# Reshaping a nanobody against ThiS

The target is the bacterial sulfur carrier protein ThiS: MKITLNGEPYETPGPLTVSALLARLEIDTRRVAVEHNLTVLKRATFETVEVREGDQVEIVNFVGGGSA

The starting nanobody, numbered sequentially like the target: QVQLQESGGGLVQAGGSLRLSCTVSGRTINVLTLGWFRQAAGKGREFVAAMNWIGGSTYHTDSVKGRFTISKDSAKNTMYLQMNSLKPEDTAVYYCAHSRSLSGVPEESEYINWGQGTQVTVSS

Modelled complex:
């Protein structure tokens, strides 16, 4: 499966949740915000929103005092 | 804007060690990967090591693998490069830089802001 991750091609074996994608990237979920297909996700949805073939995902560092 | 400040360079004898620091400040929304590059006099800038700043993955070029270790202290917003078993060939200006790329080691052109560099000189 191929997606666009922060503007670059990224491959995974198949569809996965946002939380699984972040785990695969070894990212601390408390340090990031995620936009999936132009929609900013609430952290509570990371375990239910799926990333599929051709999706666009933007991950950004939490700025300026984002303690979760 | 992001500010990167390198420190810890200096003069050291071959076989010695140095620890470089890169302190990150400013608006860090696009600080996702941090990397170390170096440039010897009369040569192009070359990749040394990188880390996923918002996670744990690290990467090193083959010529420094086993001798250099990249790490971080998130509480201090600082990345480190521990350089052991230094050789005269490691003499260069060392730069840190940041990128928003998460798809492995970013190409040099994918780094957004660069520090001013710190000189490392390894004498024989």
């Amino acid at each position: 499966m191929k997606i666009t991750l922060n503007g670059e091609p990224y491959e995974t074996p198949g569809p996965l949740t946002v939380s699984a994608l972040l785990a695969r990237l070894e990212i601390d979920t408390r340090r990031v915000a995620v936009e999936h297909n132009l929609t900013v996700l609430k952290r509570a949805t990371f375990e239910t929103v799926e990333v599929r073939e051709g999706d666009q995902v933007e991950i950004v560092n939490f700025v300026g005092g984002g303690s979760a | 804007q992001v500010q990167l400040q390198e420190s810890g360079g200096g003069l050291v004898q071959a076989g010695g060690s140095l620890r470089l620091s890169c302190t990150v400040s400013g608006r860090t929304i696009n600080v996702l990967t941090l990397g170390w590059f170096r440039q010897a006099a009369g040569k192009g800038r070359e990749f040394v090591a990188a880390m996923n700043w918002i996670g744990g993955s690290t990467y090193h070029t083959d010529s420094v693998k086993g001798r250099f270790t990249i790490s971080k202290d998130s509480a201090k917003n600082t990345m480190y490069l521990q350089m052991n078993s230094l050789k005269p060939e490691d003499t260069a200006v060392y730069y840190c830089a940041h990128s928003r790329s998460l798809s492995g080691v970013p190409e040099e052109s994918e780094y957004i802001n660069w520090g001013q560099g710190t000189q490392v000189t390894v004498s024989s």

Nothing here was measured, and every structure and outcome is a computed prediction.

## CDR1 and CDR3 along the target's strands

Does T28V with S101D compromise recognition of the target? Yes, predicted recognition is badly compromised, and the starting design remains the baseline. In that baseline, the binder's Thr28 hydrogen-bonds through its backbone to the target's Asn61, and its Ser101 bonds to the target's Glu8. The variant cannot be placed reliably. Aspartate beside glutamate may be repulsive, but neither change is tested alone.

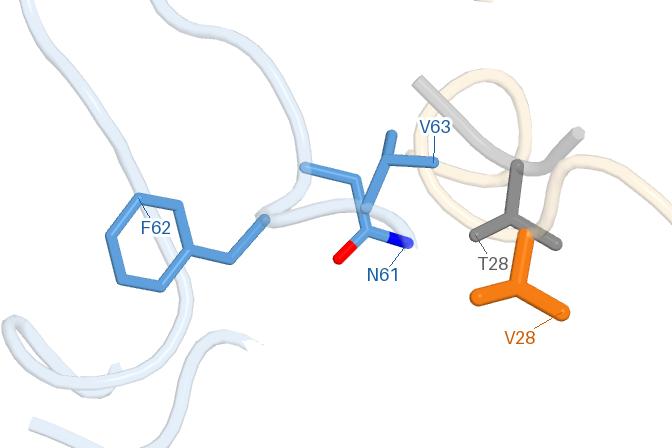
T28V overlaid on the earlier pose near target Asn61, Phe62 and Val63, with the old side chain gray, the new one orange and target residues blue. These views use one predicted model apiece and draw its polar contacts as dashes; the discussion ignores those that don't recur across predictions.

Can I order L32F with S103T without worrying about losing binding? No, binding likely drops sharply. The binder's Leu32 rests against the target's Val60 and Asn61, while its Ser103 only grazes the target's Glu8, Pro9 and Tyr10. No convincing complex emerges, perhaps because a phenyl ring crowds the space that leucine fills.

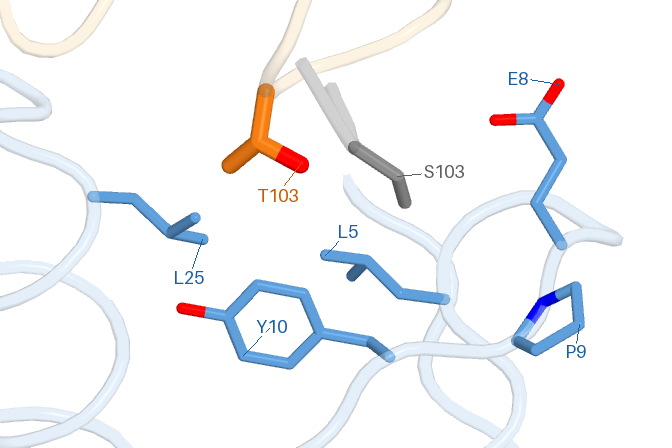
S103T overlaid on the earlier pose near target Glu8, Pro9 and Tyr10.

Is the variant with S101H and S103T worth pursuing for binding? No, it is predicted to bind far worse, and its position on ThiS is uncertain. Histidine may be too large to reproduce the hydrogen bond from the binder's Ser101 to the target's Glu8, though the accompanying threonine could also matter.

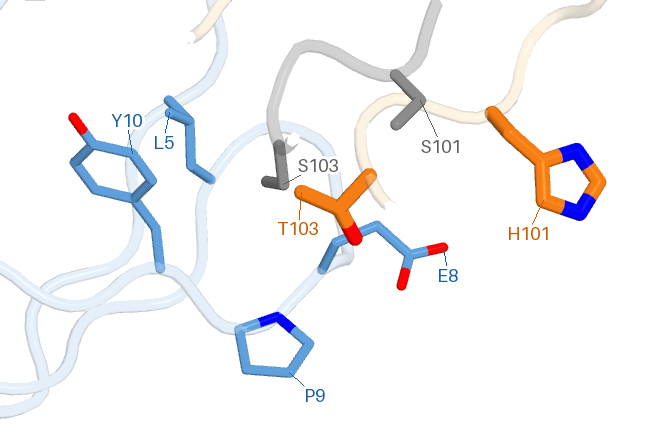
S101H and S103T beside target Leu5, Glu8, Pro9 and Tyr10.

## CDR2 and the surface around the target's Ile27

If the variant with W53G and I54L were made, would it lose grip on the target? Yes, its modelled grip loosens greatly, leaving no dependable pose. The binder's Ile54 nestles against the target's Ile27, Val32 and Asn61 and shares a backbone hydrogen bond with its Asp28. Leucine branches differently and may fit poorly. The binder's Trp53 hardly meets the target, but glycine there could slacken the loop.

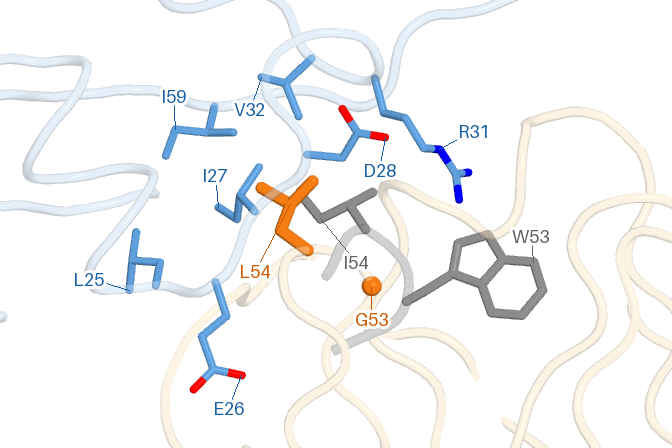
W53G and I54L overlaid on the earlier pose near target Ile27, Arg31 and Val32.

True or false: the variant with I54L and G55D would outperform the baseline in binding the target. False, it is expected to fall far short, with no settled placement. Leucine again replaces the well-seated isoleucine. The binder's Gly55 skims the target's Glu26 and Ile27, so aspartate could add both crowding and charge repulsion.

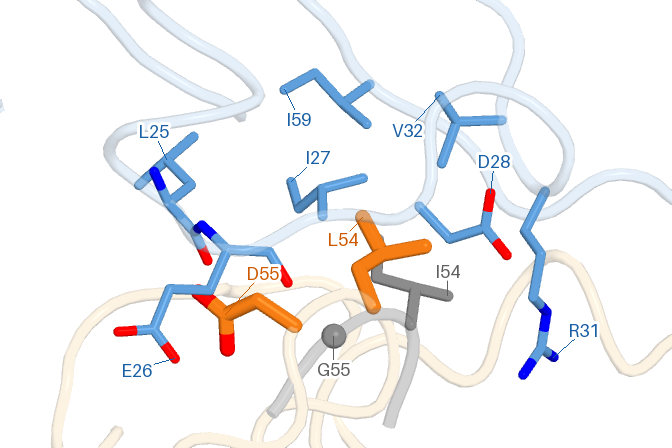
I54L and G55D overlaid on the earlier pose near target Glu26, Ile27 and Asp28.

## The edges of the interface

Does combining I29L, S57P and S103N compromise binding relative to the baseline? No, predicted binding about matches it, and the baseline stays. The binder's Leu29 keeps isoleucine's contact with the target's Val60 and its backbone bond to Asn61. Where the serines made only glancing contact, the binder's Pro57 leans on the target's Glu26, and its Asn103 meets the target's Tyr10 and bonds to the Pro9 backbone. These extra contacts bring no net gain.

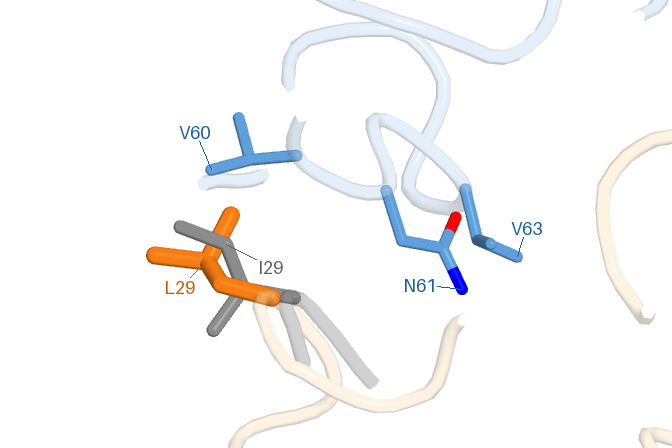
I29L beside target Val60, Asn61 and Val63.

Does G55I with S103L compromise recognition of the target? Yes, computed recognition suffers heavily, and no clear binding arrangement is found. Both changes put bulky hydrophobic groups where small residues brushed the target's acids, Glu26 and Glu8 respectively. Either could be too large, and losing glycine may also strain the CDR2 turn.

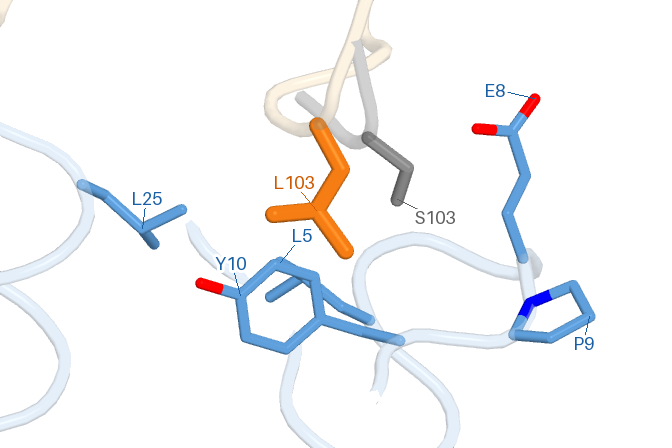
S103L overlaid on the earlier pose near target Glu8, Pro9 and Tyr10.

Can I order I29L, G56S and S101P together without worrying about losing binding? No, expect a steep drop, with no trustworthy pose. Leucine at binder position 29 was tolerated earlier, so suspicion falls on the other changes. Proline removes the hydroxyl available to the target's Glu8, and serine restricts the backbone at the binder's Gly56, next to the target's Glu26.

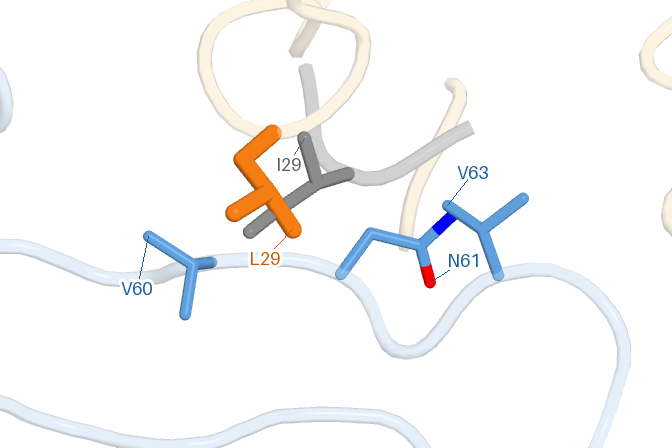
I29L near target Val60, Asn61 and Val63.

## The target's Glu8, Val32 and Asn61

Is the variant with I29F, I54V and E110R worth pursuing for binding? Yes, it is predicted to bind far better and becomes the baseline. The binder's Glu110 sat near the like-charged Glu8 of the target, and Arg110 now lies against that residue and forms a salt bridge. The binder's Val54 keeps isoleucine's contacts and adds the target's Arg31. Its Phe29 holds the backbone bond to the target's Asn61 but lacks isoleucine's contact with Val60. Turning repulsion into attraction is an appealing explanation, although the three changes cannot be credited separately.

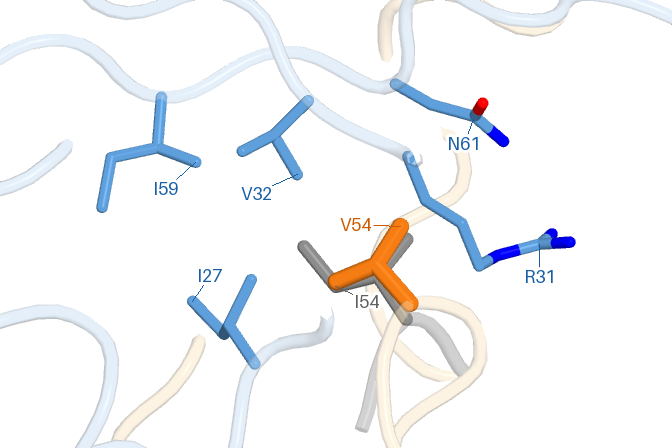
I54V among target Ile27, Arg31, Val32, Ile59 and Asn61.

If the variant with V31A and L32I were made, would it lose grip on the target? Yes, its grip is predicted to loosen. The binder's Ala31 retains the backbone bond to the target's Asn61, and its Ile32 still meets the target's Val60 and Asn61. Meanwhile, the binder's Leu102 shifts from the target's Ile59 to Leu5 and Leu25. The contacts do not clearly explain the decline.

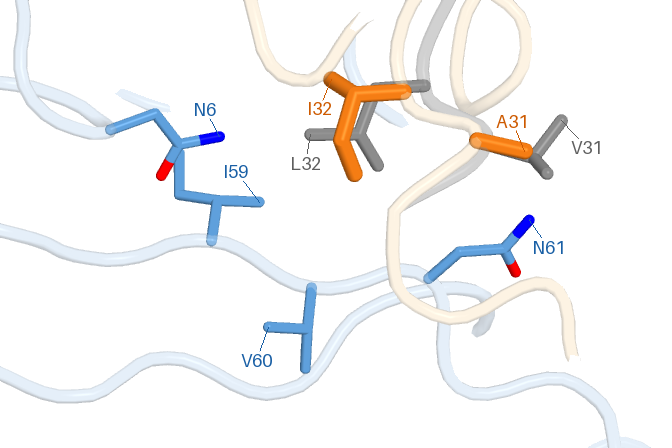
V31A and L32I near target Asn6, Ile59, Val60 and Asn61.

True or false: the variant with V31G and S57K would outperform the baseline in binding the target. False, it is predicted to do far worse and finds no reliable seat. In this baseline, the binder's Ser57 hydrogen-bonds to the target's Glu26. Lysine has a suitable charge but may be too long, while glycine could loosen the backbone through which the binder's Val31 holds the target's Asn61.

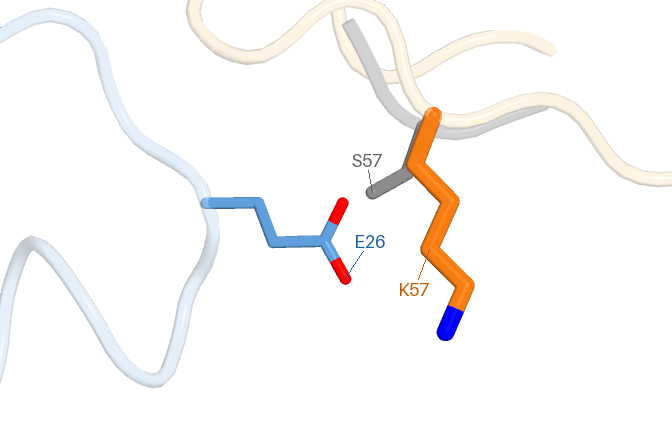
S57K overlaid on the earlier pose beside target Glu26.

Does F29H with G55T compromise binding relative to the baseline? Yes, predicted binding is severely compromised, and the pose becomes uncertain. Histidine is more polar than the binder's Phe29 and may be less able to support its backbone bond to the target's Asn61. Threonine adds a branched side chain where the binder's Gly55 passes the target's Glu26, Ile27 and Asp28.

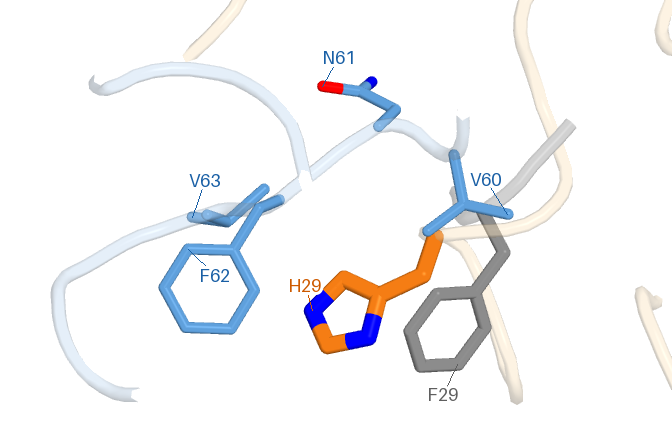
F29H beside target Val60, Asn61, Phe62 and Val63.

Does combining V31E, V54T and S57G compromise recognition of the target? Yes, modelled recognition deteriorates greatly, with no credible complex to inspect. Threonine resembles valine in shape but brings a hydroxyl toward the target's hydrophobic Ile27 and Val32. Glycine forfeits the side-chain bond to the target's Glu26, and glutamate introduces charge near its Asn61. Any of these might contribute.

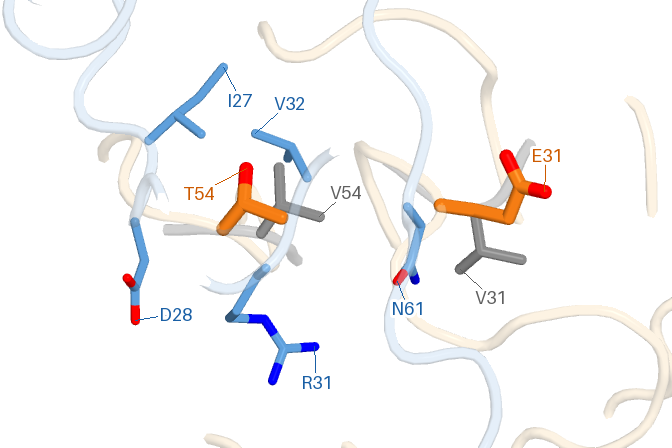
V31E and V54T overlaid on the earlier pose near target Ile27, Val32 and Asn61.

## CDR3 and its neighboring loops

Can I order G56N with R100L without worrying about losing binding? No, binding likely falls a long way, and the nanobody has no assured placement. The binder's Arg100 lies along the target's Asn6, hydrogen-bonds to it and forms a salt bridge with the target's Glu58. Leucine offers neither charge nor side-chain hydrogen bonds, a plausible cause, though the binder also loses Gly56.

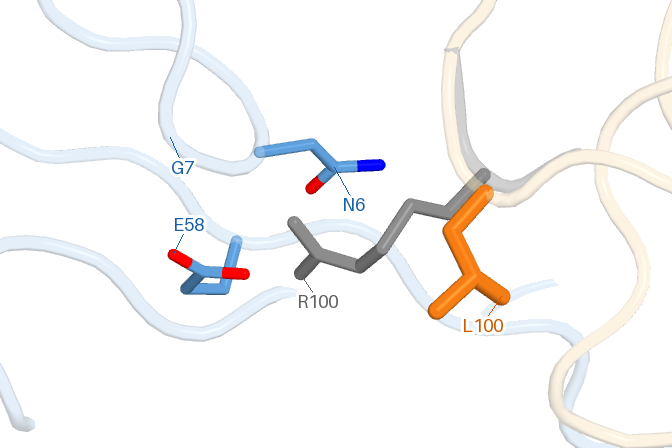
R100L overlaid on the earlier pose near target Asn6, Gly7 and Glu58.

Is the variant with L34M and S103T worth pursuing for binding? Yes, it is predicted to bind better and becomes the baseline. The binder's Thr103 keeps the hydrogen bond that serine had by now formed with the target's Glu8, and adds contact with its Tyr10. Binder position 34 has no lasting target contact before or after. The binder's Asn52 also gains a bond to the target's Glu26 backbone, while its Leu102 leaves the target's Ile59. The earlier setbacks with S103T may therefore reflect its partner changes or the older baseline.

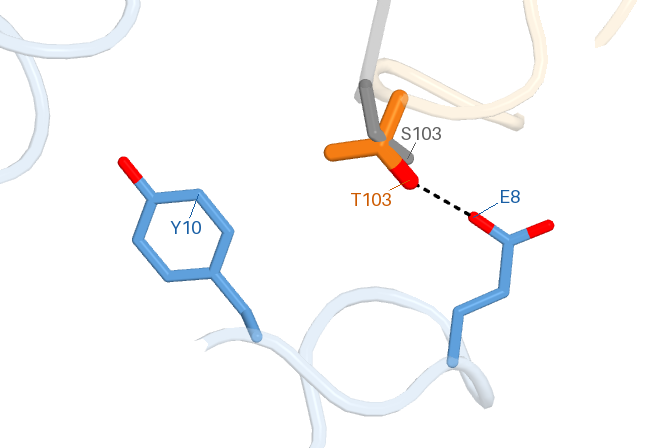
S103T beside target Glu8 and Tyr10.

If the variant with F29T and V54Y were made, would it lose grip on the target? Yes, its computed grip weakens drastically, and no firm pose remains. The binder's Phe29 rests on the target's Val60 in this baseline, and threonine offers much less hydrophobic surface. Tyrosine probably overfills valine's place among the target's Ile27, Arg31, Val32 and Asn61.

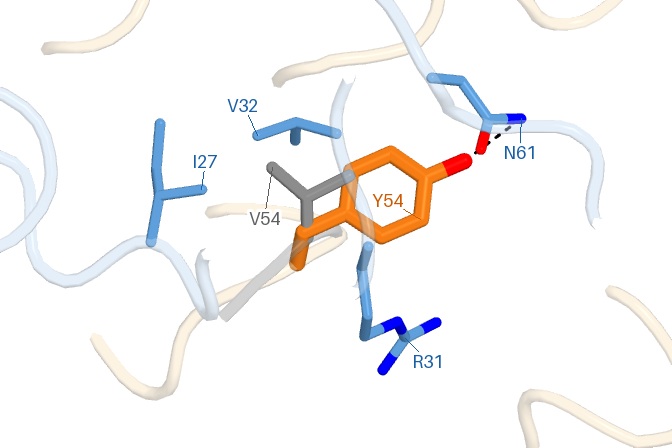
V54Y among target Ile27, Arg31, Val32 and Asn61.

True or false: the variant with G26A and F29Y would outperform the baseline in binding the target. False, it is predicted to underperform by a wide margin. The binder's Tyr29 touches the target's Val60 and Phe62 but loses phenylalanine's backbone bond to Asn61. The binder's Ala26 grazes the target's tail, where glycine had no steady contact, and its Thr28 gains a backbone bond to the target's Val63. Its Leu32 loses the target's Val60, and its Asn52 loses the target's Glu26. CDR1 seems to have shifted into a poorer fit.

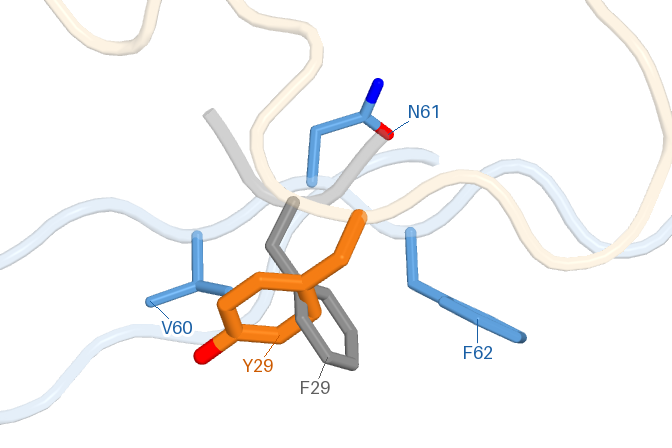
F29Y beside target Val60, Asn61 and Phe62.

Does L102V with E107R compromise binding relative to the baseline? No, it is a predicted improvement, and both changes are kept. The binder's Val102 preserves leucine's contacts with the target's Leu25 and Ile27 and adds Leu5, suggesting a neater hydrophobic fit. Neither glutamate nor arginine at binder position 107 steadily touches the target, although the charge reversal could help at a distance.

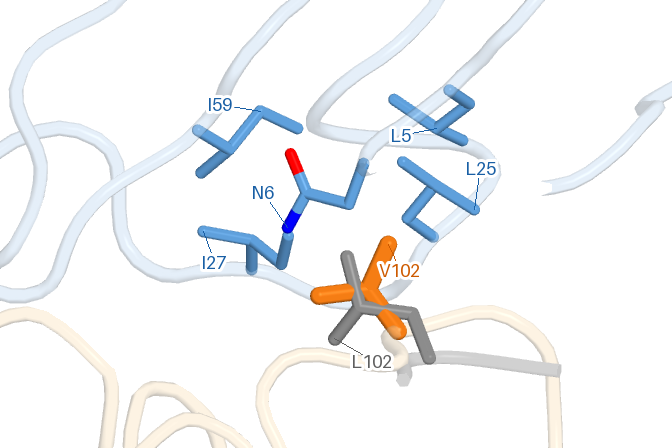
L102V among target Leu5, Asn6, Leu25, Ile27 and Ile59.

## What ThiS wants from a binder

The best design carries I29F, L34M, I54V, L102V, S103T, E107R and E110R. It has a confidently modelled interface and is predicted to bind far better than the start: QVQLQESGGGLVQAGGSLRLSCTVSGRTFNVLTMGWFRQAAGKGREFVAAMNWVGGSTYHTDSVKGRFTISKDSAKNTMYLQMNSLKPEDTAVYYCAHSRSVTGVPRESRYINWGQGTQVTVSS

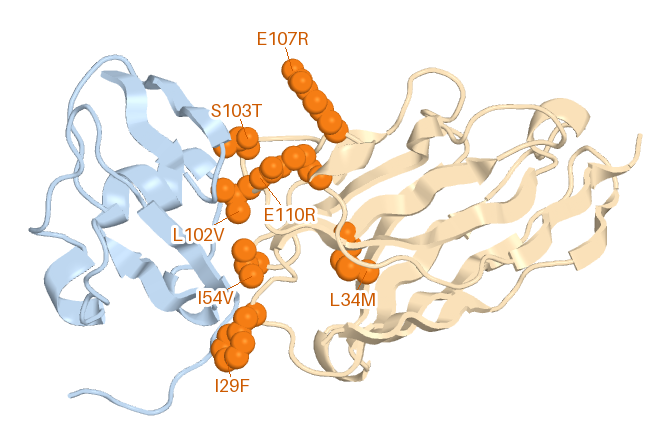
The final complex, with the target pale blue, the binder pale orange and the changed side chains as orange spheres.

The predictions favor a CDR1 whose backbone at positions 28, 29 and 31 hydrogen-bonds to the target's Asn61. Hydrophobic side chains accompany it, with the binder's Phe29 against the target's Phe62 and its Leu32 against the target's Val60.

They also favor compact hydrophobic residues in CDR2 and CDR3. The binder's Val54 meets the target's Ile27 and Val32, and its Val102 meets the target's Leu5, Leu25 and Ile27.

The target's acids are best matched by positive charges and small hydrogen-bond donors. The binder's Arg100 and Arg110 pair with the target's Glu58 and Glu8 respectively. The binder's Ser101 also bonds to that Glu8, its Asn52 and Ser57 engage the target's Glu26, and its Thr103 rests on the target's Tyr10.

The predictions argue against acids facing the target's Glu8, polar residues at binder position 29, bulky or polar ones at 54, and replacing the binder's Gly55, Gly56, Arg100 or Ser101. Every design combined several changes, so these preferences remain inferences about individual positions.